# Reshaping a nanobody's interface with a DUF424 protein

The starting design is a nanobody (VHH) that sits across the strands, loops and a short helix of its target, a DUF424 domain-containing protein from unclassified Diapherotrites.

Target sequence: MFYKIHSIQQQKVLAVCDKELSGKILDEEIGFKVKPEFYGTELISEEELKKKIKEVNSANFVGKKCVKIALNKKIVLKENIIKIKDVPHIQIYFIEVLEENK

Starting nanobody: DVQLVESGGGSVQAGGSLRLSCAASGKTSSIFTMGWFRQAPGKEREGVAAGNTILGDTYYADSVKGRFTVSLDNAENTVYLQMNSLKPEDTALYYCAASRNAGPIGLYPRLYDYWGQGTQVTVSS

Co-folded model of the target and the binder:
Amino acid sequence: MFYKIHSIQQQKVLAVCDKELSGKILDEEIGFKVKPEFYGTELISEEELKKKIKEVNSANFVGKKCVKIALNKKIVLKENIIKIKDVPHIQIYFIEVLEENK
Amino acid sequence: DVQLVESGGGSVQAGGSLRLSCAASGKTSSIFTMGWFRQAPGKEREGVAAGNTILGDTYYADSVKGRFTVSLDNAENTVYLQMNSLKPEDTALYYCAASRNAGPIGLYPRLYDYWGQGTQVTVSS
């Protein structure tokens, strides 16, 4: 999996994509491209991904492998996953989950 | 939460220009994408234009390329749509939309979390 952490407006966003998806256009009509500038070009393992999730305000996943990791860790619900031409995608915002748990 | 308020709609003759504005208020610190969608009577809602603050990307429907320009003012949490060379086919209710999705989501409406009530644009021939 490739990853990148973006820091903007005091927010940290973890972007992760399946390696084979990098640079691919998933839907030309709506303009969804798996941009290396956003999803990164540095490799991450599943174990390192679990650590990085705890360090960010939100996460952005595209691809079957990384979305399956999120499902298996119960940090998302199946109904919250969006399909882009058969490719699963999800955005997770951890700050709102933490506020609800208080 | 986030509230979106559109303004700048109205009536204009074909070939004219209008500028739409949409101001976001509330918990706006996690809004990374803002854009415009439109719906004409009897038609499905379609994407028009959007901008992203992470990469600075913009997206346009083919039908508006070269005529419309989307821009973001991050300091004011505001998105603008400059509409030039307007055609009768541009007549629609224009919705502002905002997303907490930081990715390159283009004009895919299911990835937009917040929606305005819409502002009417009418272009007469």

Numbering runs sequentially along each chain and follows no antibody scheme. CDR3 supplies most of the interface, reaching from the target's helix at F38 and Y39 to its strand residues N60, I82, H89 and Q91 and its loop at I30 and F32. CDR2 also covers target F38 and forms a salt bridge with target K35, while CDR1 rests on target I8, Q11 and V13.

Every structure and binding outcome here is a computer prediction, with nothing measured. Each step makes one or more swaps in the parent sequence, the best design so far, and is judged against it.

## 1. S30R

Binder S30, in CDR1, only grazes target Q11 and Y93. With arginine there, the design ranks higher and becomes the parent sequence. R30 hydrogen bonds to the backbone of target F94, and binder Y59 gains contacts with target E28 and I30. Arginine's reach may help in this setting, although the gain could also come from the shift at Y59.

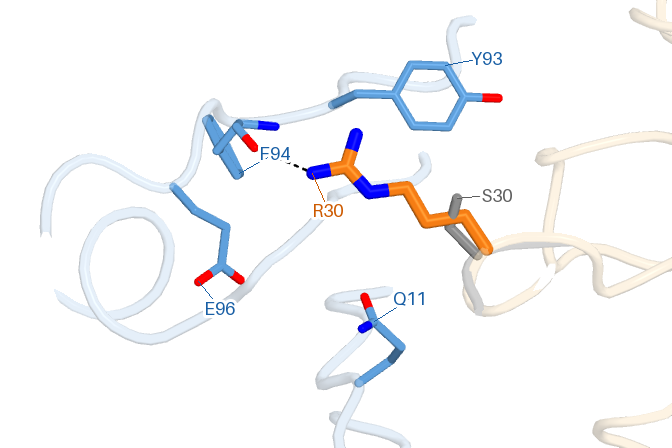
S30R, with the old side chain in gray, the new one in orange, and target Q11, Y93, F94 and E96 in blue. Dashes in these pictures mark polar contacts in a single prediction; the text counts only contacts that most of the models share.

## 2. G103T

G103, in the binder's CDR3, makes faint contact with target F38 and N60. Threonine is predicted to diminish binding and is not kept. T103 packs against target F32 and hydrogen bonds to target Y39 and N60, while binder Y59 changes partners and binder F32 leaves target Q11. The added contacts may come at the price of crowding, or of straining a backbone shape that glycine adopts easily.

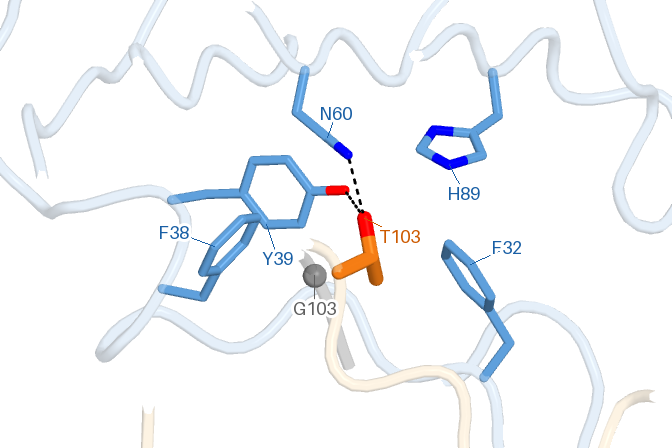
G103T among target F32, F38, Y39, N60 and H89.

## 3. N101W

In CDR3, N101 hydrogen bonds to target N60 and H89, lies against Q91, and bonds through its backbone to Y93. The modelled interaction gets much weaker with tryptophan, so the parent sequence stands. W101 spreads over target I82, H89, I90 and Q91 but makes none of those hydrogen bonds. A broad ring seems a poor exchange for a small group matched to polar partners.

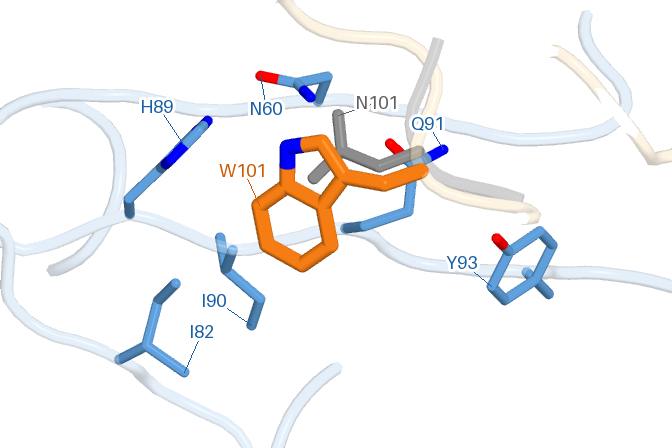
N101W with target N60, I82, H89, I90, Q91 and Y93.

## 4. N101D

This step swaps the same asparagine, the partner of target N60 and H89, for aspartate. The modelled interaction gets stronger, and D101 is carried forward. It preserves the hydrogen bonds to N60 and H89 and the packing on Q91. Elsewhere, binder S29 gains a backbone bond to target Q11 as binder F32 loosens its hold. Aspartate has nearly the shape of asparagine, and its negative charge may make it a better hydrogen bond acceptor here.

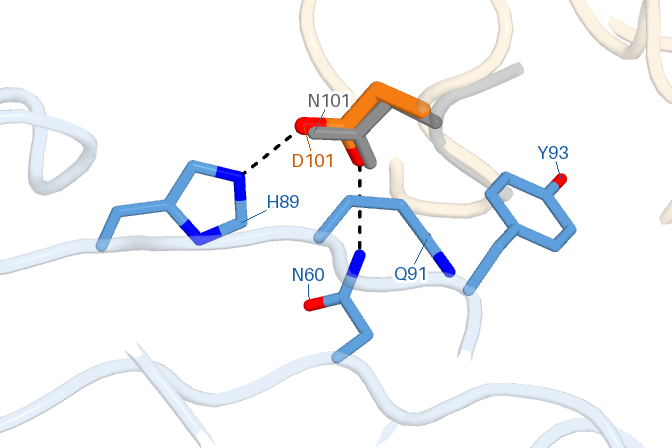
N101D beside target N60, H89, Q91 and Y93.

## 5. G103T/L111I

Both swaps fall in CDR3, where G103 skims target F38, N60 and Q91, and L111 nestles against target F32, I82 and H89. The pair ranks far lower and is dropped. T103 contacts target F32, N60 and H89, while binder D101 loses its bond to H89 and I111 finds no lasting partner. Threonine may disturb the polar network, and isoleucine's earlier branch point may spoil the hydrophobic fit, but L111I is not tested alone.

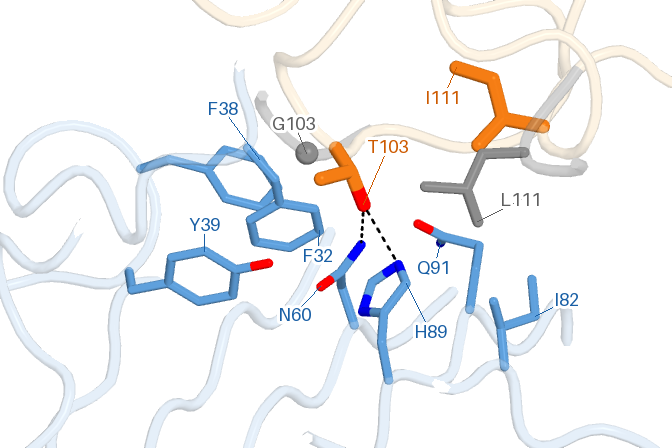
G103T/L111I with target residues including F32, N60, I82 and H89.

## 6. Y59T/A102G

Y59 in CDR2 lightly touches target G31 and K35. A102 in CDR3 rests on target F38 and makes a backbone hydrogen bond to Q91. Together the swaps are predicted to diminish binding, and neither is retained. T59 has no stable contact, and G102 only brushes its former partners. Losing the alanine methyl and loosening the loop is a plausible cost, though the missing tyrosine could matter too.

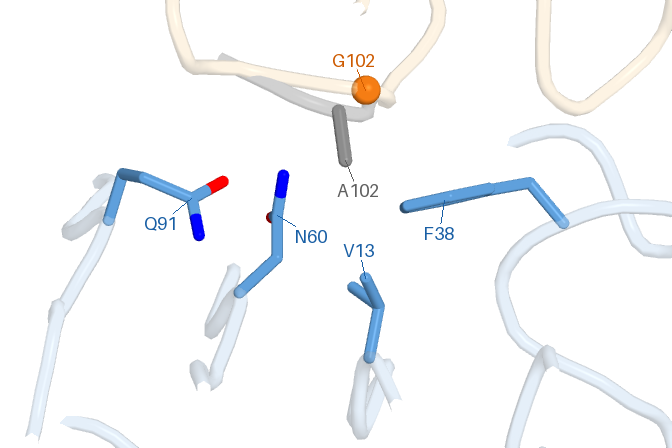
A102G near target V13, F38, N60 and Q91.

## 7. D101L/G103V

Binder D101 bonds to target N60 and H89, with G103 sitting loosely by target F38, N60 and Q91. The double swap ranks lower, leaving the parent sequence unchanged. L101 packs against target I82 and Q91 without the hydrogen bonds. V103 meets target F32, F38 and Y39, but its binder neighbours P104 and I105 lose packing. The new hydrophobic contacts apparently fail to repay what they replace.

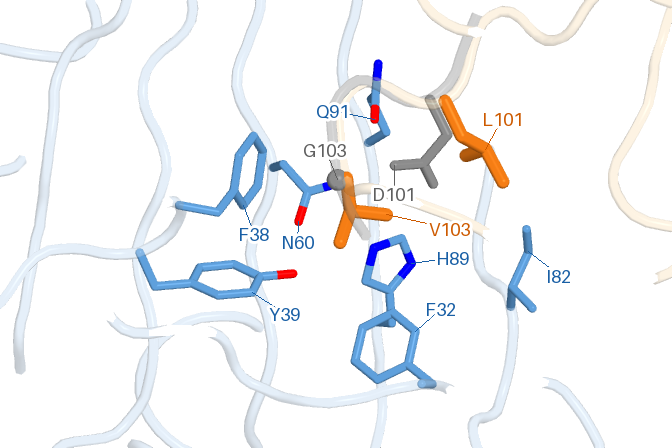
D101L/G103V with target F32, F38, Y39, N60, I82, H89 and Q91.

## 8. F32M/P104G

The binder's F32, in CDR1, now only skirts target I8, Q11, V13 and Y93, while P104 in CDR3 presses on target K35, F38 and Y39. The modelled interaction becomes much weaker, and both swaps are discarded. M32 stays marginal, and G104 gives up the proline's packing. An emptied, more flexible position 104 is the likelier cause, although this step cannot separate the swaps.

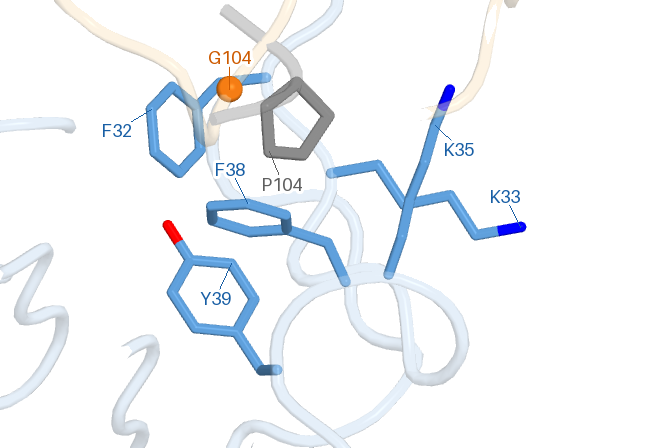
P104G beside target F32, K33, K35, F38 and Y39.

## 9. I105L

I105 in CDR3 leans on the target's F32. Leucine ranks lower, so isoleucine stays. L105 hardly reaches the ring, and a new bond from binder R110 to the backbone of target K83 does not compensate. Since the two side chains are the same size, the position of the branch probably decides the fit.

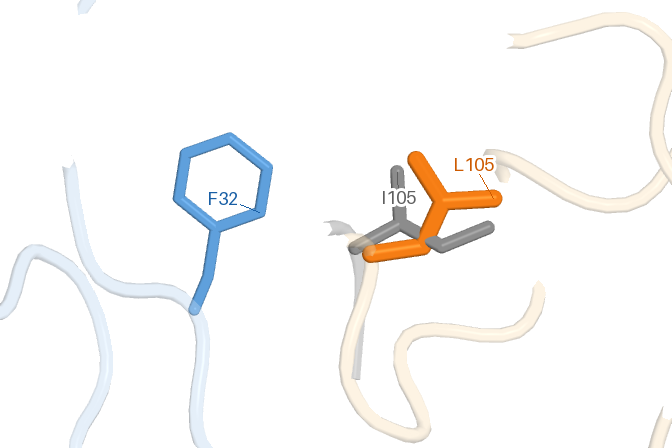
I105L next to target F32.

## 10. I54M/G103I

I54 in CDR2 packs against target H6, I8 and F38, and binder G103 grazes target F38, N60 and Q91. This combination is predicted to diminish binding sharply and is set aside. M54 keeps the old contacts and adds target V13. I103 lodges against target F32, F38 and Y39, while binder P104 loses target K35 and F38. Crowding at 103 would fit the earlier steps, though methionine may share the blame.

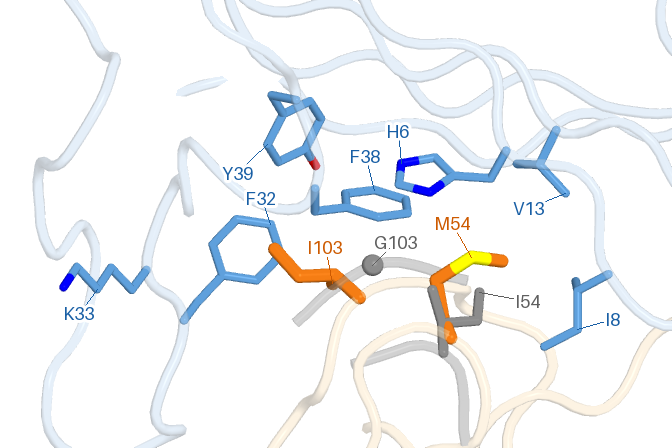
I54M/G103I with target residues including H6, I8, V13, F32, F38 and Y39.

## 11. A102Q/P109R

Within CDR3, A102 touches target F38 and bonds through its backbone to Q91, whereas P109 has no regular target contact. The design ranks higher, and both swaps enter the parent sequence. Q102 keeps the backbone bond, adds hydrogen bonds to target S58 and Q91, and packs along V13, Q91 and Y93. R109 finds no steady partner. Glutamine's long, polar side chain looks well suited to these strands, but an indirect contribution from R109 cannot be excluded.

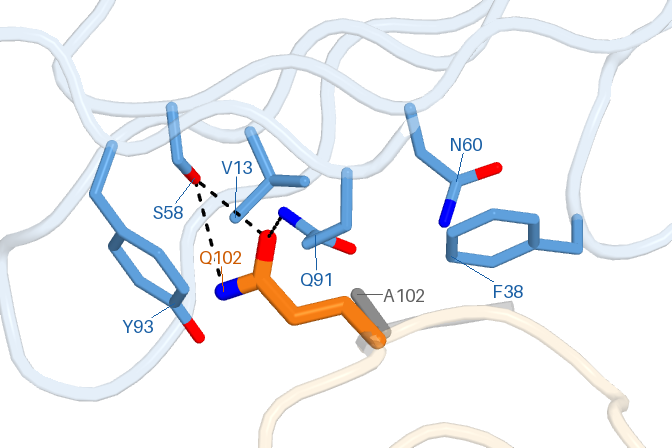
A102Q among target V13, F38, S58, N60, Q91 and Y93.

## 12. G106K

G106 in CDR3 brushes the target's loop at I30 and G31. With lysine the modelled interaction gets weaker, so glycine remains. K106 makes no persistent contact, and the contacts offer no clear explanation. One possibility is that its positive charge is unwelcome near target K33 and K35.

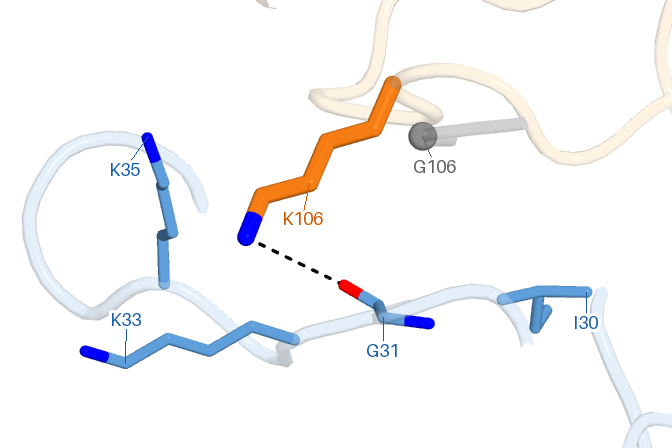
G106K near target I30, G31, K33 and K35.

## 13. G103Q

Glutamine replaces binder G103, which is in light contact with target F38, N60 and Q91. The result ranks far lower and is not carried forward. Q103 packs against target F32, F38 and Y39 and bonds to the backbone of K33. Meanwhile binder P104 and I105 lose packing, and R100 loses its salt bridge to target E96. This single swap supports the inference that a side chain at 103 unseats other parts of CDR3.

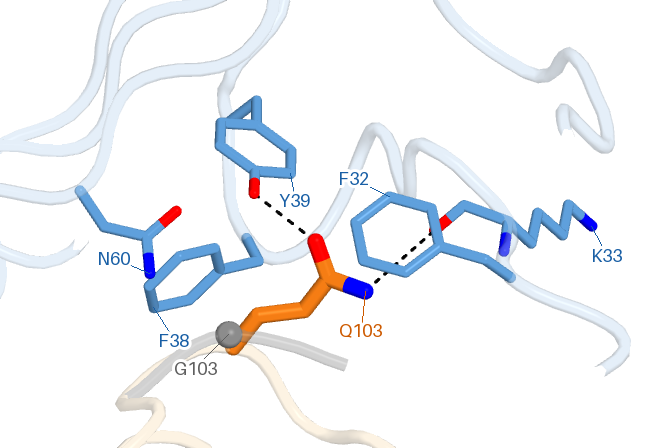
G103Q with target F32, K33, F38, Y39 and N60.

## 14. P104L

Binder P104 sits against target K35, F38 and Y39. Leucine leaves predicted binding about the same, and the parent sequence keeps proline. L104 contacts target K33 and K35 and forms a backbone hydrogen bond with K33, while binder Y59 settles onto target E28, I30 and G31. These gains may offset the lost aromatic packing, so proline itself appears dispensable.

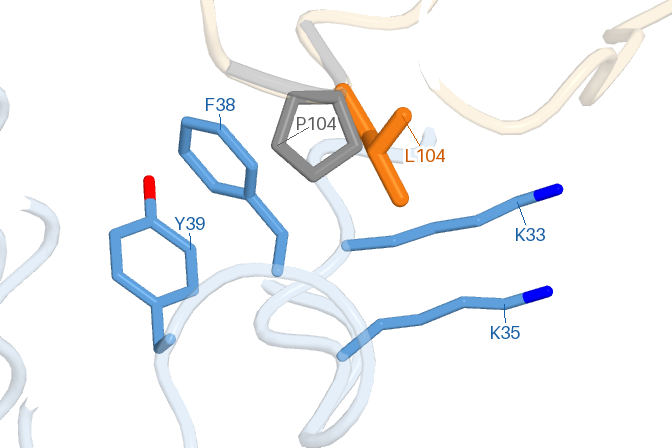
P104L beside target K33, K35, F38 and Y39.

## 15. R30S

Binder R30 now lies against target Y93 and E96, forming a salt bridge with the latter. Restoring the original serine makes little difference to the ranking, and R30 stays. S30 only grazes Y93, but binder Y59 gains contacts with target E28, I30 and G31. Those may compensate, or arginine may matter less now that CDR3 has changed.

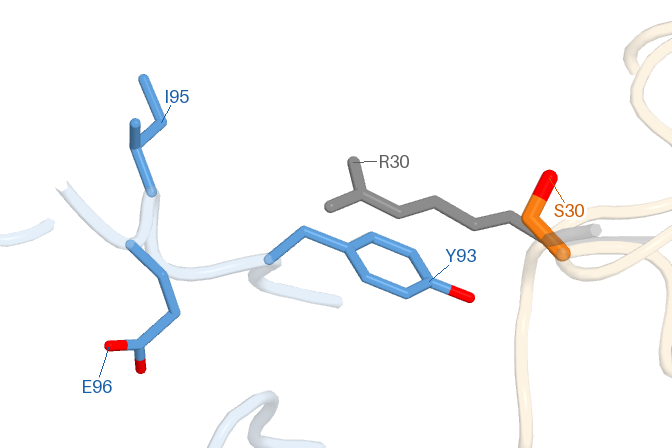
R30S near target Y93, I95 and E96.

## 16. I54A/D101F

Binder I54 packs against target I8 and F38, and D101 bonds to target N60 and H89. The pair ranks far lower and is rejected. The nanobody cannot be placed reliably on the target, so its new contacts are unknown. Phenylalanine cannot reproduce aspartate's hydrogen bonds and alanine offers less hydrophobic surface than isoleucine, but either explanation is conjecture.

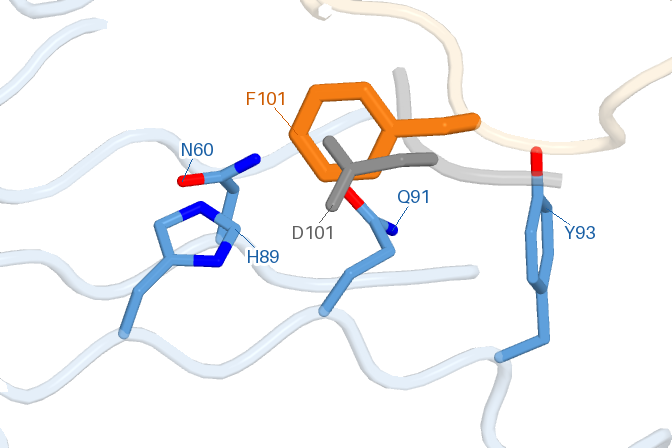
D101F with target N60, H89, Q91 and Y93.

## 17. G106W

Tryptophan replaces binder G106, at the fringe of target I30 and G31. The modelled interaction is essentially unchanged, and the parent sequence stands. W106 rests on target G31, and binder R30, I54 and Y59 pick up contacts, while I105 and L111 lose packing. Bulk seems tolerable here, with gains and losses roughly cancelling.

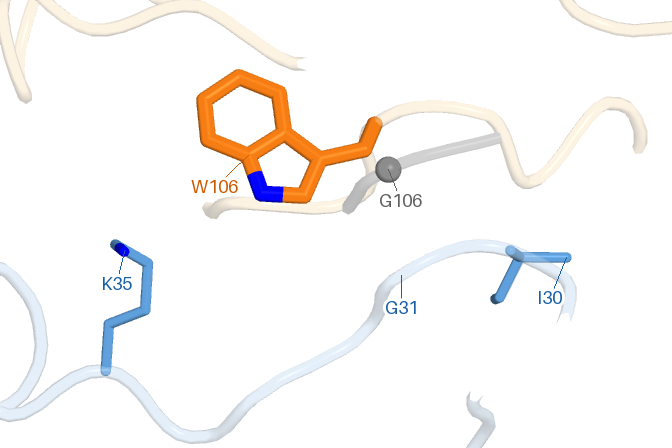
G106W beside target I30, G31 and K35.

## The resulting design

The best design is the one from step 11, carrying S30R/N101D/A102Q/P109R. It ranks far higher than the start, and its interface is predicted with confidence.

Final nanobody: DVQLVESGGGSVQAGGSLRLSCAASGKTSRIFTMGWFRQAPGKEREGVAAGNTILGDTYYADSVKGRFTVSLDNAENTVYLQMNSLKPEDTALYYCAASRDQGPIGLYRRLYDYWGQGTQVTVSS

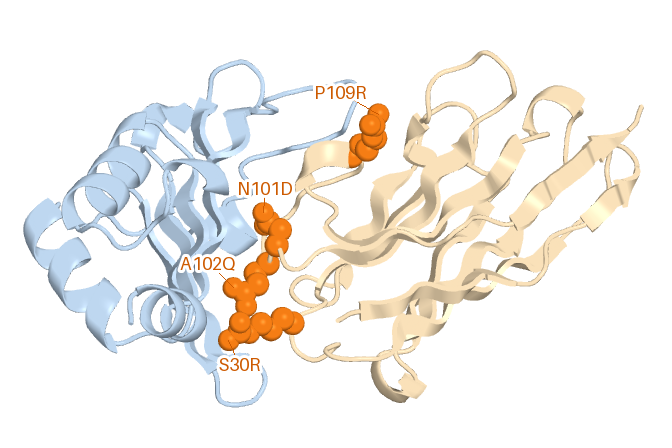
The final complex, with the target in pale blue, the binder in pale orange, and side chains that differ from the start as orange spheres.

## What this target wants from a binder

The predictions favor a CDR3 that meets the target's polar strand residues with hydrogen bonds. Binder position 101 does best with a small acceptor, aspartate, facing target N60 and H89. Glutamine at 102 reaches target S58 and Q91, although its benefit is seen only alongside R109. Glycine is preferred at 103, where every design with a side chain ranks lower despite new local contacts.

Around this centre, the favored design has closely fitted hydrophobic residues: I105 and L111 on target F32, Y108 and L111 on target I82, and I54 and L55 on target F38. Binder D57 pairs with target K35, and R30 and R100 with target E96, though R30 proves replaceable and the other two are never swapped. Position 104 accepts proline or leucine, and 106 accepts glycine or tryptophan.

The predictions argue against hydrophobic bulk at 101, filling the space at 103, leucine at 105 and lysine at 106. On the less direct evidence of paired swaps, they also disfavor glycine at 102 or 104 and isoleucine at 111.